# Minibinder design against a deazaflavin-dependent oxidoreductase

The target was a nitroreductase family deazaflavin-dependent oxidoreductase from Actinomycetota.

Target sequence: MHQSGVSGDGAAWPAEALDAPFAYLTTTGRVSGRPHRIEIWFALDGQRVFLMSGGRDRSDWVKNLMVTPEATVEIAGVRRSGRAVVVGTESPDDALARRLLVSKYQRRDELRDWGVRSLPVVIEVG

Starting binder: MANDSAAARELRAKLKQQHKDQGKDAAVVEKLDEEGLKKLVDEVFEKQGDAANPSIREAYKKLQ

This is the structural model for those sequences.
């Protein structure tokens, strides 16, 4: 019997995470220094967690991540630590984030403006 | 509030939990009337953006 050669022992999300309706993001409060846990929309691309902020860098969770990029993401009961990266407009991840988030949550065309105007953030877990 | 609609009760519960998650006093939420809950929700959405707090957003839609 062959043993699996994969040694990425902290990186994979379980299959049920793909369809989970929400993630729980914990950032470090930039003023308080305390954990700041919120429920949030998310989409997975492999192990990476894509988020978007309609308030762009004005939202508290983005401001927190810009000071302390280390964060915890919990999806389907599984907690993983990661590092946030604000996605630049020239990155291919910009279009990917918009596509993934809009396709996951839009039922009609109601997220078109949000999908264009929001600031993508990716959490690199692992 | 003893006379909360089902939607207002759900929204209040969600906002109380958010206060607890952020180390804030959840009892402040208990004292708000429906207009106060709506104002608090507007503040939450302004501060966190529209992708955050989807359960609060869903409960708020039911109150409208």
């Amino acid at each position: 019997m062959h043993q699996s050669g994969v040694s990425g022992d902290g990186a994979a999300w379980p299959a049920e995470a793909l369809d989970a309706p929400f993630a729980y993001l914990t950032t470090t409060g930039r003023v308080s220094g305390r954990p700041h846990r919120i429920e949030i929309w998310f989409a997975l691309d492999g192990q990476r967690v894509f988020l978007m902020s309609g308030g762009r860098d004005r939202s508290d969770w983005v401001k927190n991540l810009m000071v302390t990029p280390e964060a915890t993401v919990e999806i389907a009961g599984v907690r993983r630590s990661g590092r946030a990266v604000v996605v630049g407009t020239e990155s291919p991840d910009d279009a990917l984030a918009r596509r993934l988030l809009v396709s996951k949550y839009q039922r009609r065309d109601e997220l078109r403006d949000w999908g264009v105007r929001s600031l993508p953030v990716v959490i690199e877990v692992g | 509030m003893a006379n909360d609609s089902a939607a207002a009760r759900e929204l209040r519960a969600k906002l109380k939990q958010q206060h607890k998650d952020q180390g804030k006093d959840a009892a402040v939420v208990e004292k708000l009337d429906e207009e106060g809950l709506k104002k608090l929700v507007d503040e939450v959405f302004e501060k966190q953006g529209d992708a955050a707090n989807p359960s609060i957003r869903e409960a708020y839609k039911k109150l409208q």

All structures and binding effects described here were predicted by computation, and none was measured.

## The loop between helices 3 and 4

Step 1 evaluated G49A, and this binder was predicted to bind more weakly than the starting design. Gly49, in the binder's loop, had only grazed the target's Gly55 and Ser59, and the alanine variant could not be placed reliably. Glycine may have allowed a backbone turn that a methyl group makes less favorable.

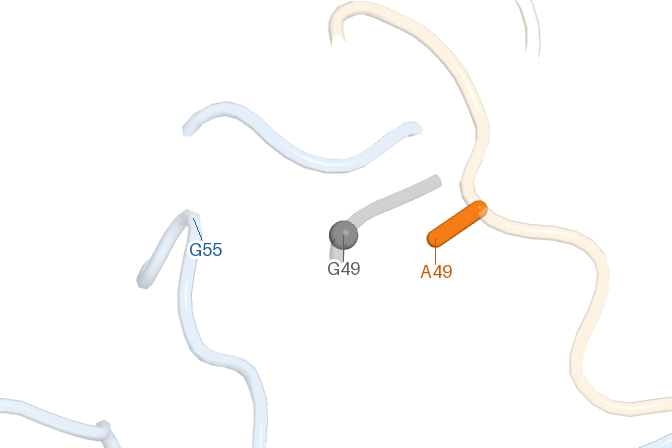
G49A laid onto the earlier design's pose near the target's Gly55, with the old side chain gray, the new one orange and target residues blue. Only one of the repeated predictions is pictured each time, with dashes for its possible hydrogen bonds; a bond that most other predictions lack is treated as absent in the text.

Predicted binding with A52S, in step 2, worsened sharply. The binder's Ala52 had rested lightly against the target's Ile38, Glu39, Ile40 and Trp61, whereas the serine variant had no dependable bound structure. That patch is largely hydrophobic, so a hydroxyl might have given up water there without finding a partner.

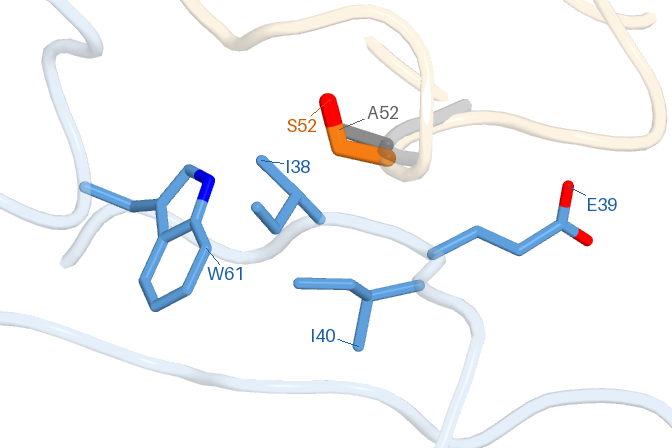
A52S with the target's Ile38, Glu39, Ile40 and Trp61.

In silico, the affinity of step 3's A51P variant declined. The binder's Ala51 had formed a main-chain hydrogen bond with the target's Trp41 and packed against Trp41 and Trp114. Proline left the placement uncertain, plausibly because it lacks an amide hydrogen and restricts the backbone. The starting sequence remained the working design.

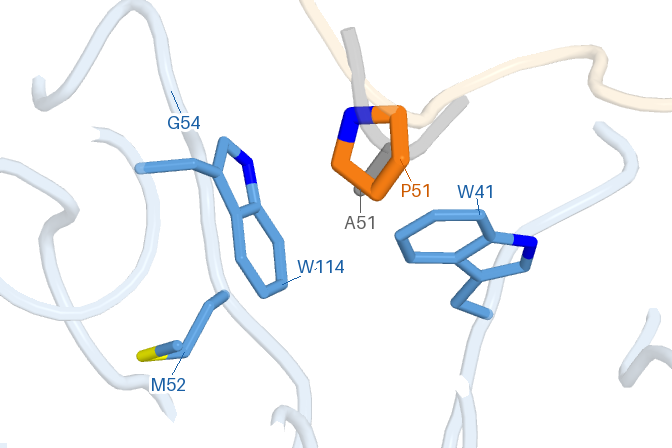
A51P with the target's Trp41, Met52, Gly54 and Trp114.

## Helices 1 and 4 along the target's strand

Step 4 evaluated D21G, which was predicted to bind more strongly than the working design. Asp21, in binder helix 1, had formed a salt bridge with the target's Arg37. Gly21 instead bonded to that residue backbone to backbone, and the binder's Gln22 gained a hydrogen bond to the Arg37 main chain. Removing the side chain probably let the helix approach the strand more closely, which outweighed the lost charge pair. D21G was carried forward.

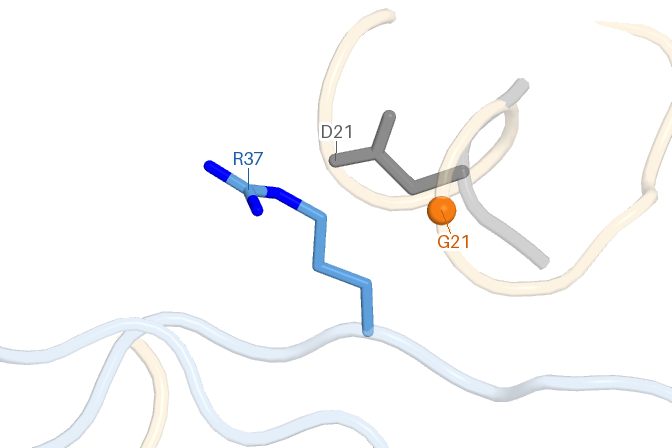
D21G beside the target's Arg37.

Modelled binding with S55T, in step 5, worsened. Ser55, in binder helix 4, had hydrogen bonded to the target's Glu39 through both its backbone and its side chain. Threonine kept a hydroxyl but gave no trustworthy complex, suggesting that its branched shape fitted this arrangement poorly.

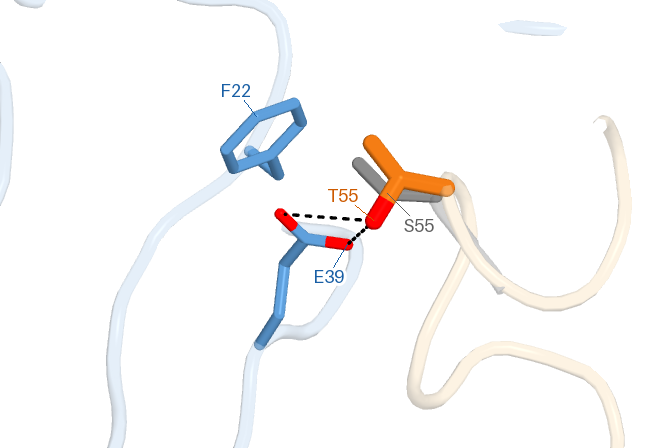
S55T with the target's Phe22 and Glu39.

In step 6, the computed affinity of the P54V variant fell below that of the working design. The binder's Pro54 had packed against the target's Phe22, Glu39 and Trp41, and with valine the binding mode was unresolved. Proline's compact ring may both fit between the aromatic side chains and fix the start of helix 4.

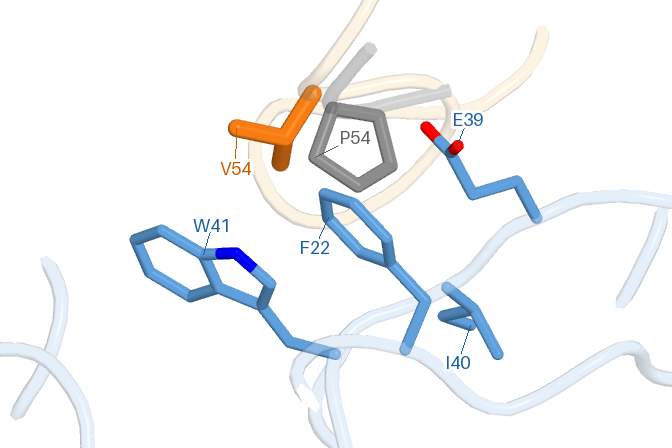
P54V with the target's Phe22, Glu39, Ile40 and Trp41.

Step 7 evaluated G21W, and this binder was expected to bind much more weakly. Where the binder's Gly21 had bonded to the backbone of the target's Arg37, tryptophan gave no reliable arrangement. A bulky indole would plausibly obstruct such a close approach. The working design still carried only D21G.

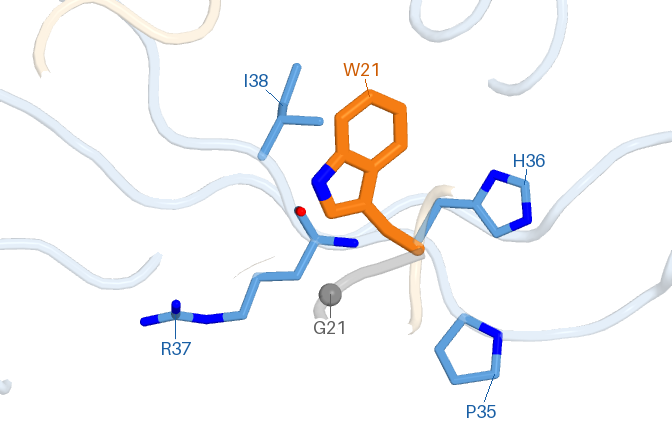
G21W with the target's Pro35, His36, Arg37 and Ile38.

## Helix 3, the loop and position 21

Predicted binding with K47R and A51G together, in step 8, improved greatly. In binder helix 3, Arg47 kept the lysine's main-chain hydrogen bond with the target's Asp60 and also packed against that residue. Gly51 kept the alanine's main-chain bond with the target's Trp41 but gave up the packing on it. The backbone of the binder's Gln48 gained a hydrogen bond to the target's Ser59, and that of the binder's Asp50 gained bonds to the target's Gly54 and Trp114.

Arginine suits an acidic neighbor, and glycine may have let the loop settle closer, but neither mutation was tested alone, so the gain could not be assigned. Both entered the working design.

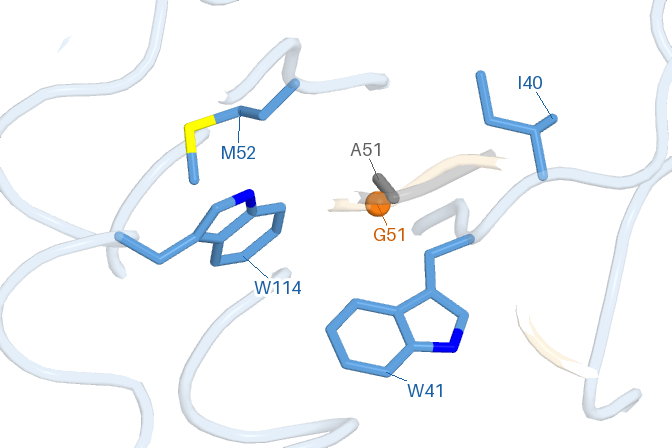
A51G with the target's Ile40, Trp41, Met52 and Trp114.

In silico, the affinity of step 9's G21N variant declined. The binder's Asn21 preserved the backbone bond with the target's Arg37 and added packing against it, so the contacts alone did not explain the loss. Aspartate, tryptophan and asparagine had each fared worse than glycine, suggesting that this position was best left without a side chain.

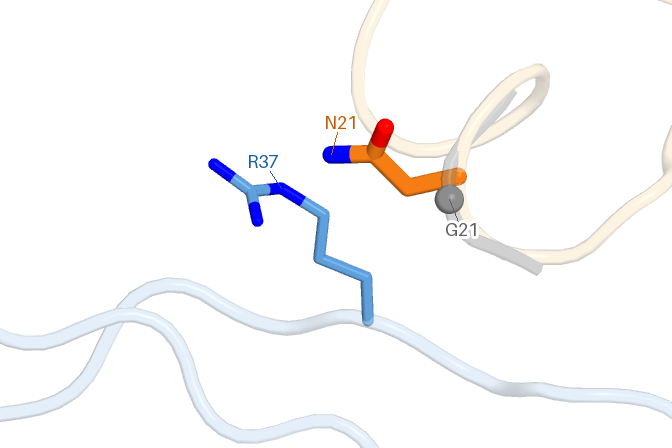
G21N beside the target's Arg37.

Step 10 evaluated D50Q with A52R, a pair predicted to bind far more weakly than the working design. The binder's Asp50 had made backbone hydrogen bonds to the target's Gly54 and Trp114, packed on Trp114 and formed a salt bridge with Arg117. The binder's Ala52 had packed against the target's Ile40. The variant could not be positioned with confidence. Removing the negative charge or putting a long cation against a hydrophobic patch could each have been responsible.

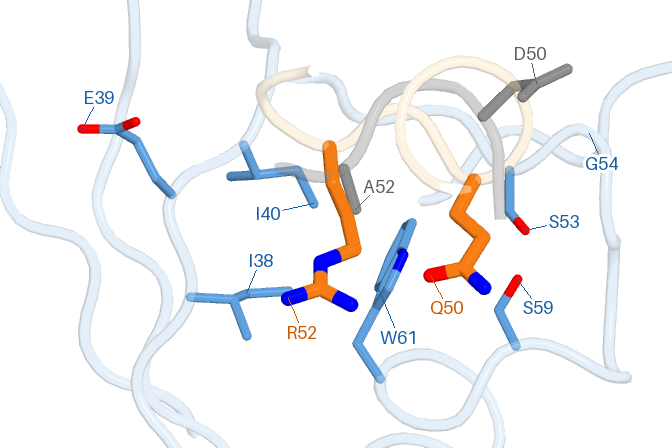
D50Q and A52R with target residues including Ile38, Ile40, Gly54 and Trp61.

Computed binding with G49K and D50A, in step 11, worsened markedly, and no dependable complex emerged. Lysine replaced the binder glycine that skimmed the target's Gly55 and Ser59, while alanine removed the carboxylate that had paired with the target's Arg117. Either lost loop flexibility or the lost charge pair might account for the result.

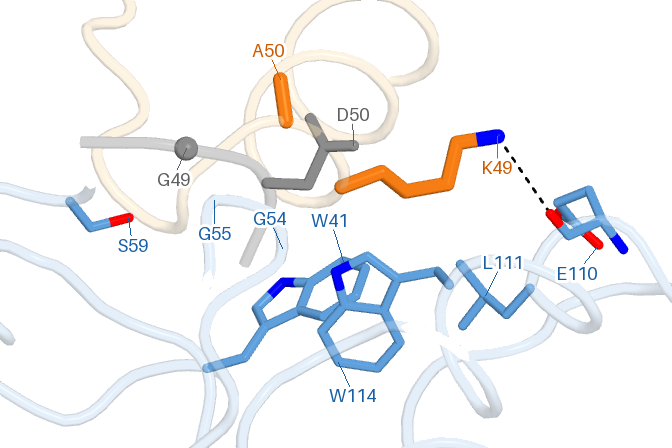
G49K and D50A with target residues including Trp41, Gly55, Ser59 and Trp114.

In step 12, the modelled affinity of the Q48R variant dropped far below that of the working design. The backbone of the binder's Gln48 had hydrogen bonded to the target's Ser59 and Trp61, and its side chain to the Trp61 main chain. Arginine left the complex poorly defined. It is longer than glutamine and its side chain cannot accept a hydrogen bond, either of which may have disrupted this network. The working design kept D21G, K47R and A51G.

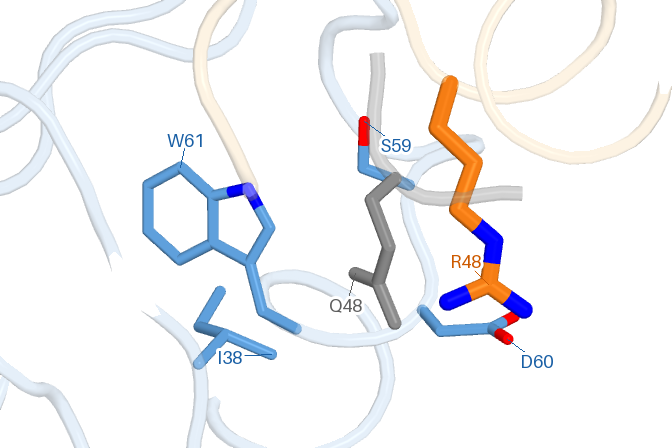
Q48R laid onto the earlier design's pose, with the target's Ile38, Ser59, Asp60 and Trp61.

## Helix side chains and the adjoining loop

Step 13 evaluated Q18Y, and this binder was predicted to bind much more strongly. Gln18, in binder helix 1, had made no lasting contact with the target, and Tyr18 only brushed the target's Ile38. Meanwhile the binder's Gln22 stopped packing on the target's His36, and the binder's Pro54 stopped packing on the target's Ile40. These contacts did not explain so large a gain, although the ring may have sheltered a hydrophobic edge or steadied the binder's fold. Q18Y joined the working design.

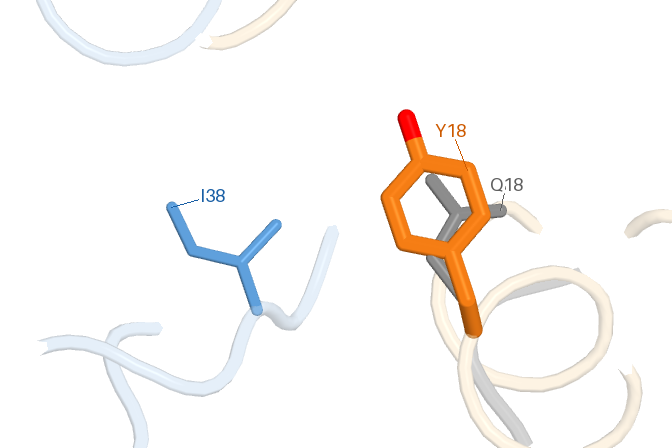
Q18Y near the target's Ile38.

Predicted binding with F45K, in step 14, held. Neither phenylalanine nor lysine at this position in binder helix 3 made steady contact with the target, which probably explains why so large a chemical change mattered little. The mutation was not kept.

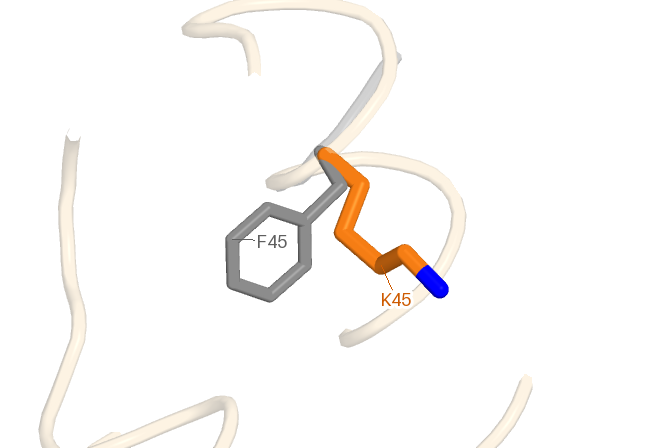
F45K, with no target residue close enough to be drawn.

In silico, the affinity of step 15's Q22M variant was on par with the working design. The binder's Gln22 had hydrogen bonded to the target's His36 and to the backbone of Arg37. Methionine packed against His36 instead, and the binder's Ala52 lost its packing on the target's Ile40. Nonpolar contact apparently compensated for the lost bonds, but glutamine was retained.

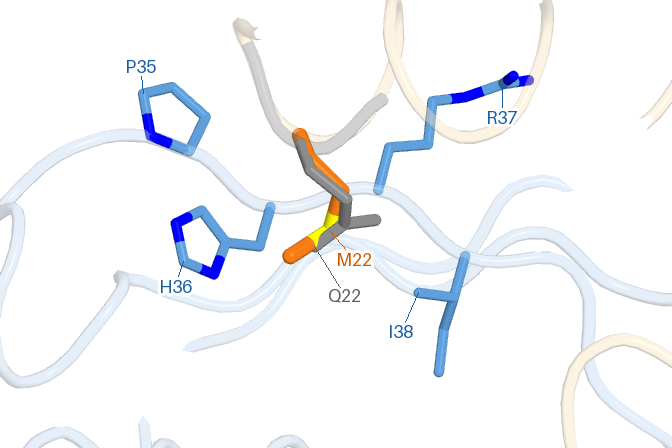
Q22M with the target's Pro35, His36, Arg37 and Ile38.

Step 16 evaluated G49A in the updated background, and this binder was predicted to bind more weakly than the working design. This time it could be placed, with Ala49 grazing the target's Gly54 as well as Gly55 and Ser59. The binder's Asp50 and Pro54 gained packing on the target's Trp114 and Ile40, respectively, but the binder's Gln48 lost its backbone bond to the target's Trp61. The methyl group may have shifted the loop at a cost that extra packing did not repay.

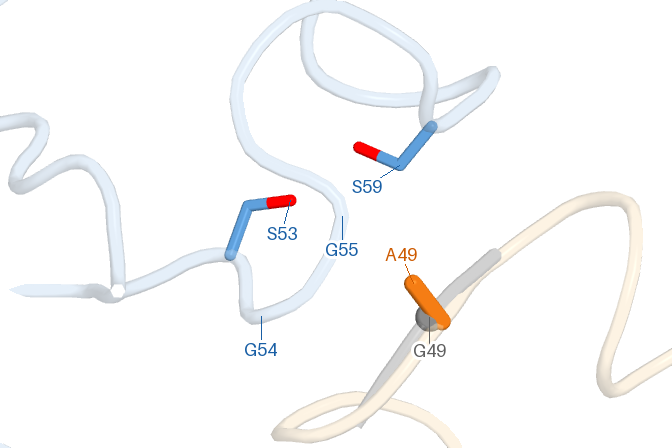
G49A with the target's Ser53, Gly54, Gly55 and Ser59.

Modelled binding with A52L and S55D, in step 17, worsened severely, and the variant had no reliable bound position. The binder's Ala52 had packed on the target's Ile40, and the binder's Ser55 had hydrogen bonded to the target's Glu39. Leucine may have been too large for its site, and aspartate may have repelled Glu39, but their effects could not be separated.

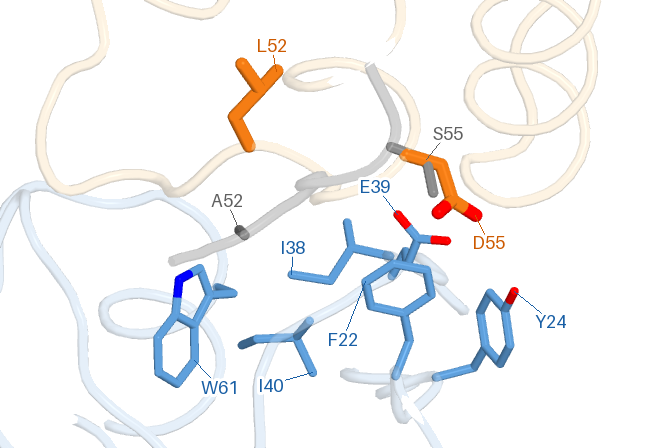
A52L and S55D laid onto the earlier design's pose, with target residues including Phe22, Glu39, Ile40 and Trp61.

In step 18, the computed affinity of the S55E variant declined steeply. Glutamate replaced the binder hydroxyl that had bonded to the target's Glu39, and no convincing complex was found. Charge repulsion was a likely contributor. Since neutral threonine had also lost ground, the site seemed to favor serine's small size as well as its hydroxyl.

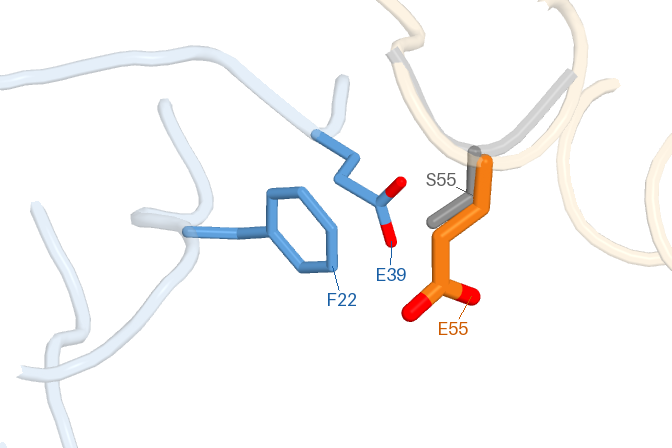
S55E with the target's Phe22 and Glu39.

Step 19 evaluated E30D, which was expected to bind about as strongly as the working design. Neither acidic residue, in binder helix 2, touched the target consistently, so shortening the side chain presumably left the interface alone. Glu30 was retained.

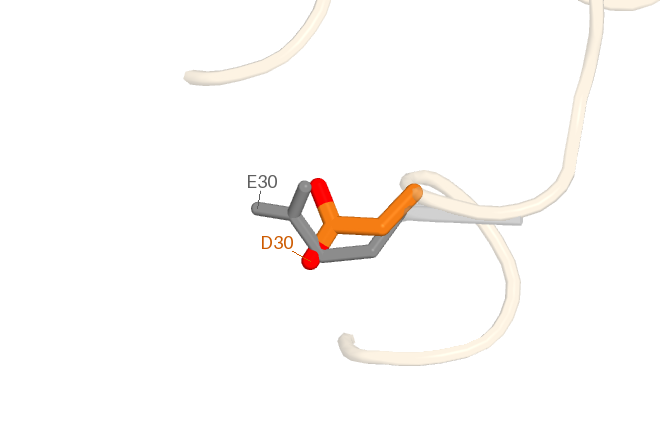
E30D, with no target residue close enough to be drawn.

## The resulting design

The best design overall came from step 13 and carried Q18Y, D21G, K47R and A51G. It was predicted to bind far more strongly than the starting binder, through a confidently modelled interface in which its Arg47 also formed a salt bridge with the target's Asp60.

Final binder: MANDSAAARELRAKLKQYHKGQGKDAAVVEKLDEEGLKKLVDEVFERQGDGANPSIREAYKKLQ

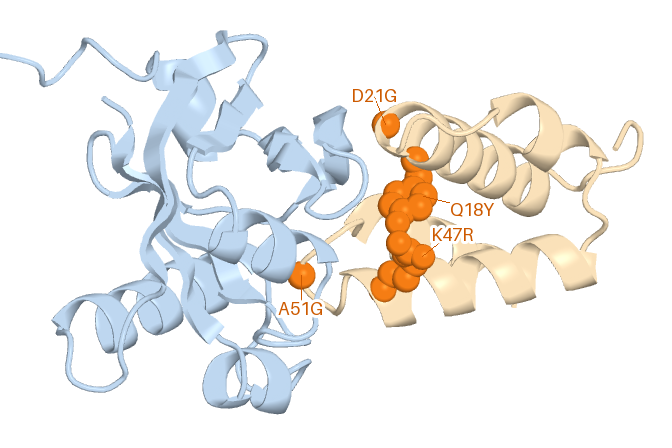
The whole final complex, with the target pale blue, the binder pale orange and the side chains that differ from the start shown as orange spheres.

## What this target wants from a binder

The predictions favored a binder that brought its backbone close to the target. Main-chain hydrogen bonds joined binder Gly21 to target Arg37, binder Arg47 to target Asp60, binder Asp50 to target Gly54, binder Gly51 to target Trp41, and binder Asn53 to target Glu39. Glycine was preferred at binder positions 21 and 49. Arg47 and Gly51 were supported only as a pair, and Asp50 was replaced only alongside other mutations, so its individual importance remained uncertain.

Among the binder's other side chains, the models favored glutamine at 48 to bond with the target's Trp61, a small nonpolar alanine at 52 against Ile40, proline at 54 against Phe22 and Trp41, and serine at 55 for Glu39. Tyrosine at binder position 18 gave a large predicted gain for unclear reasons. Binder position 22 accepted either glutamine or methionine, and positions 30 and 45 tolerated the substitutions tried.

The predictions argued against side chains at binder positions 21 and 49, arginine at 48, proline at 51, a hydroxyl at 52, valine at 54, and branching or negative charge at 55. Added packing did not reliably help, and close backbone pairing appeared to matter more.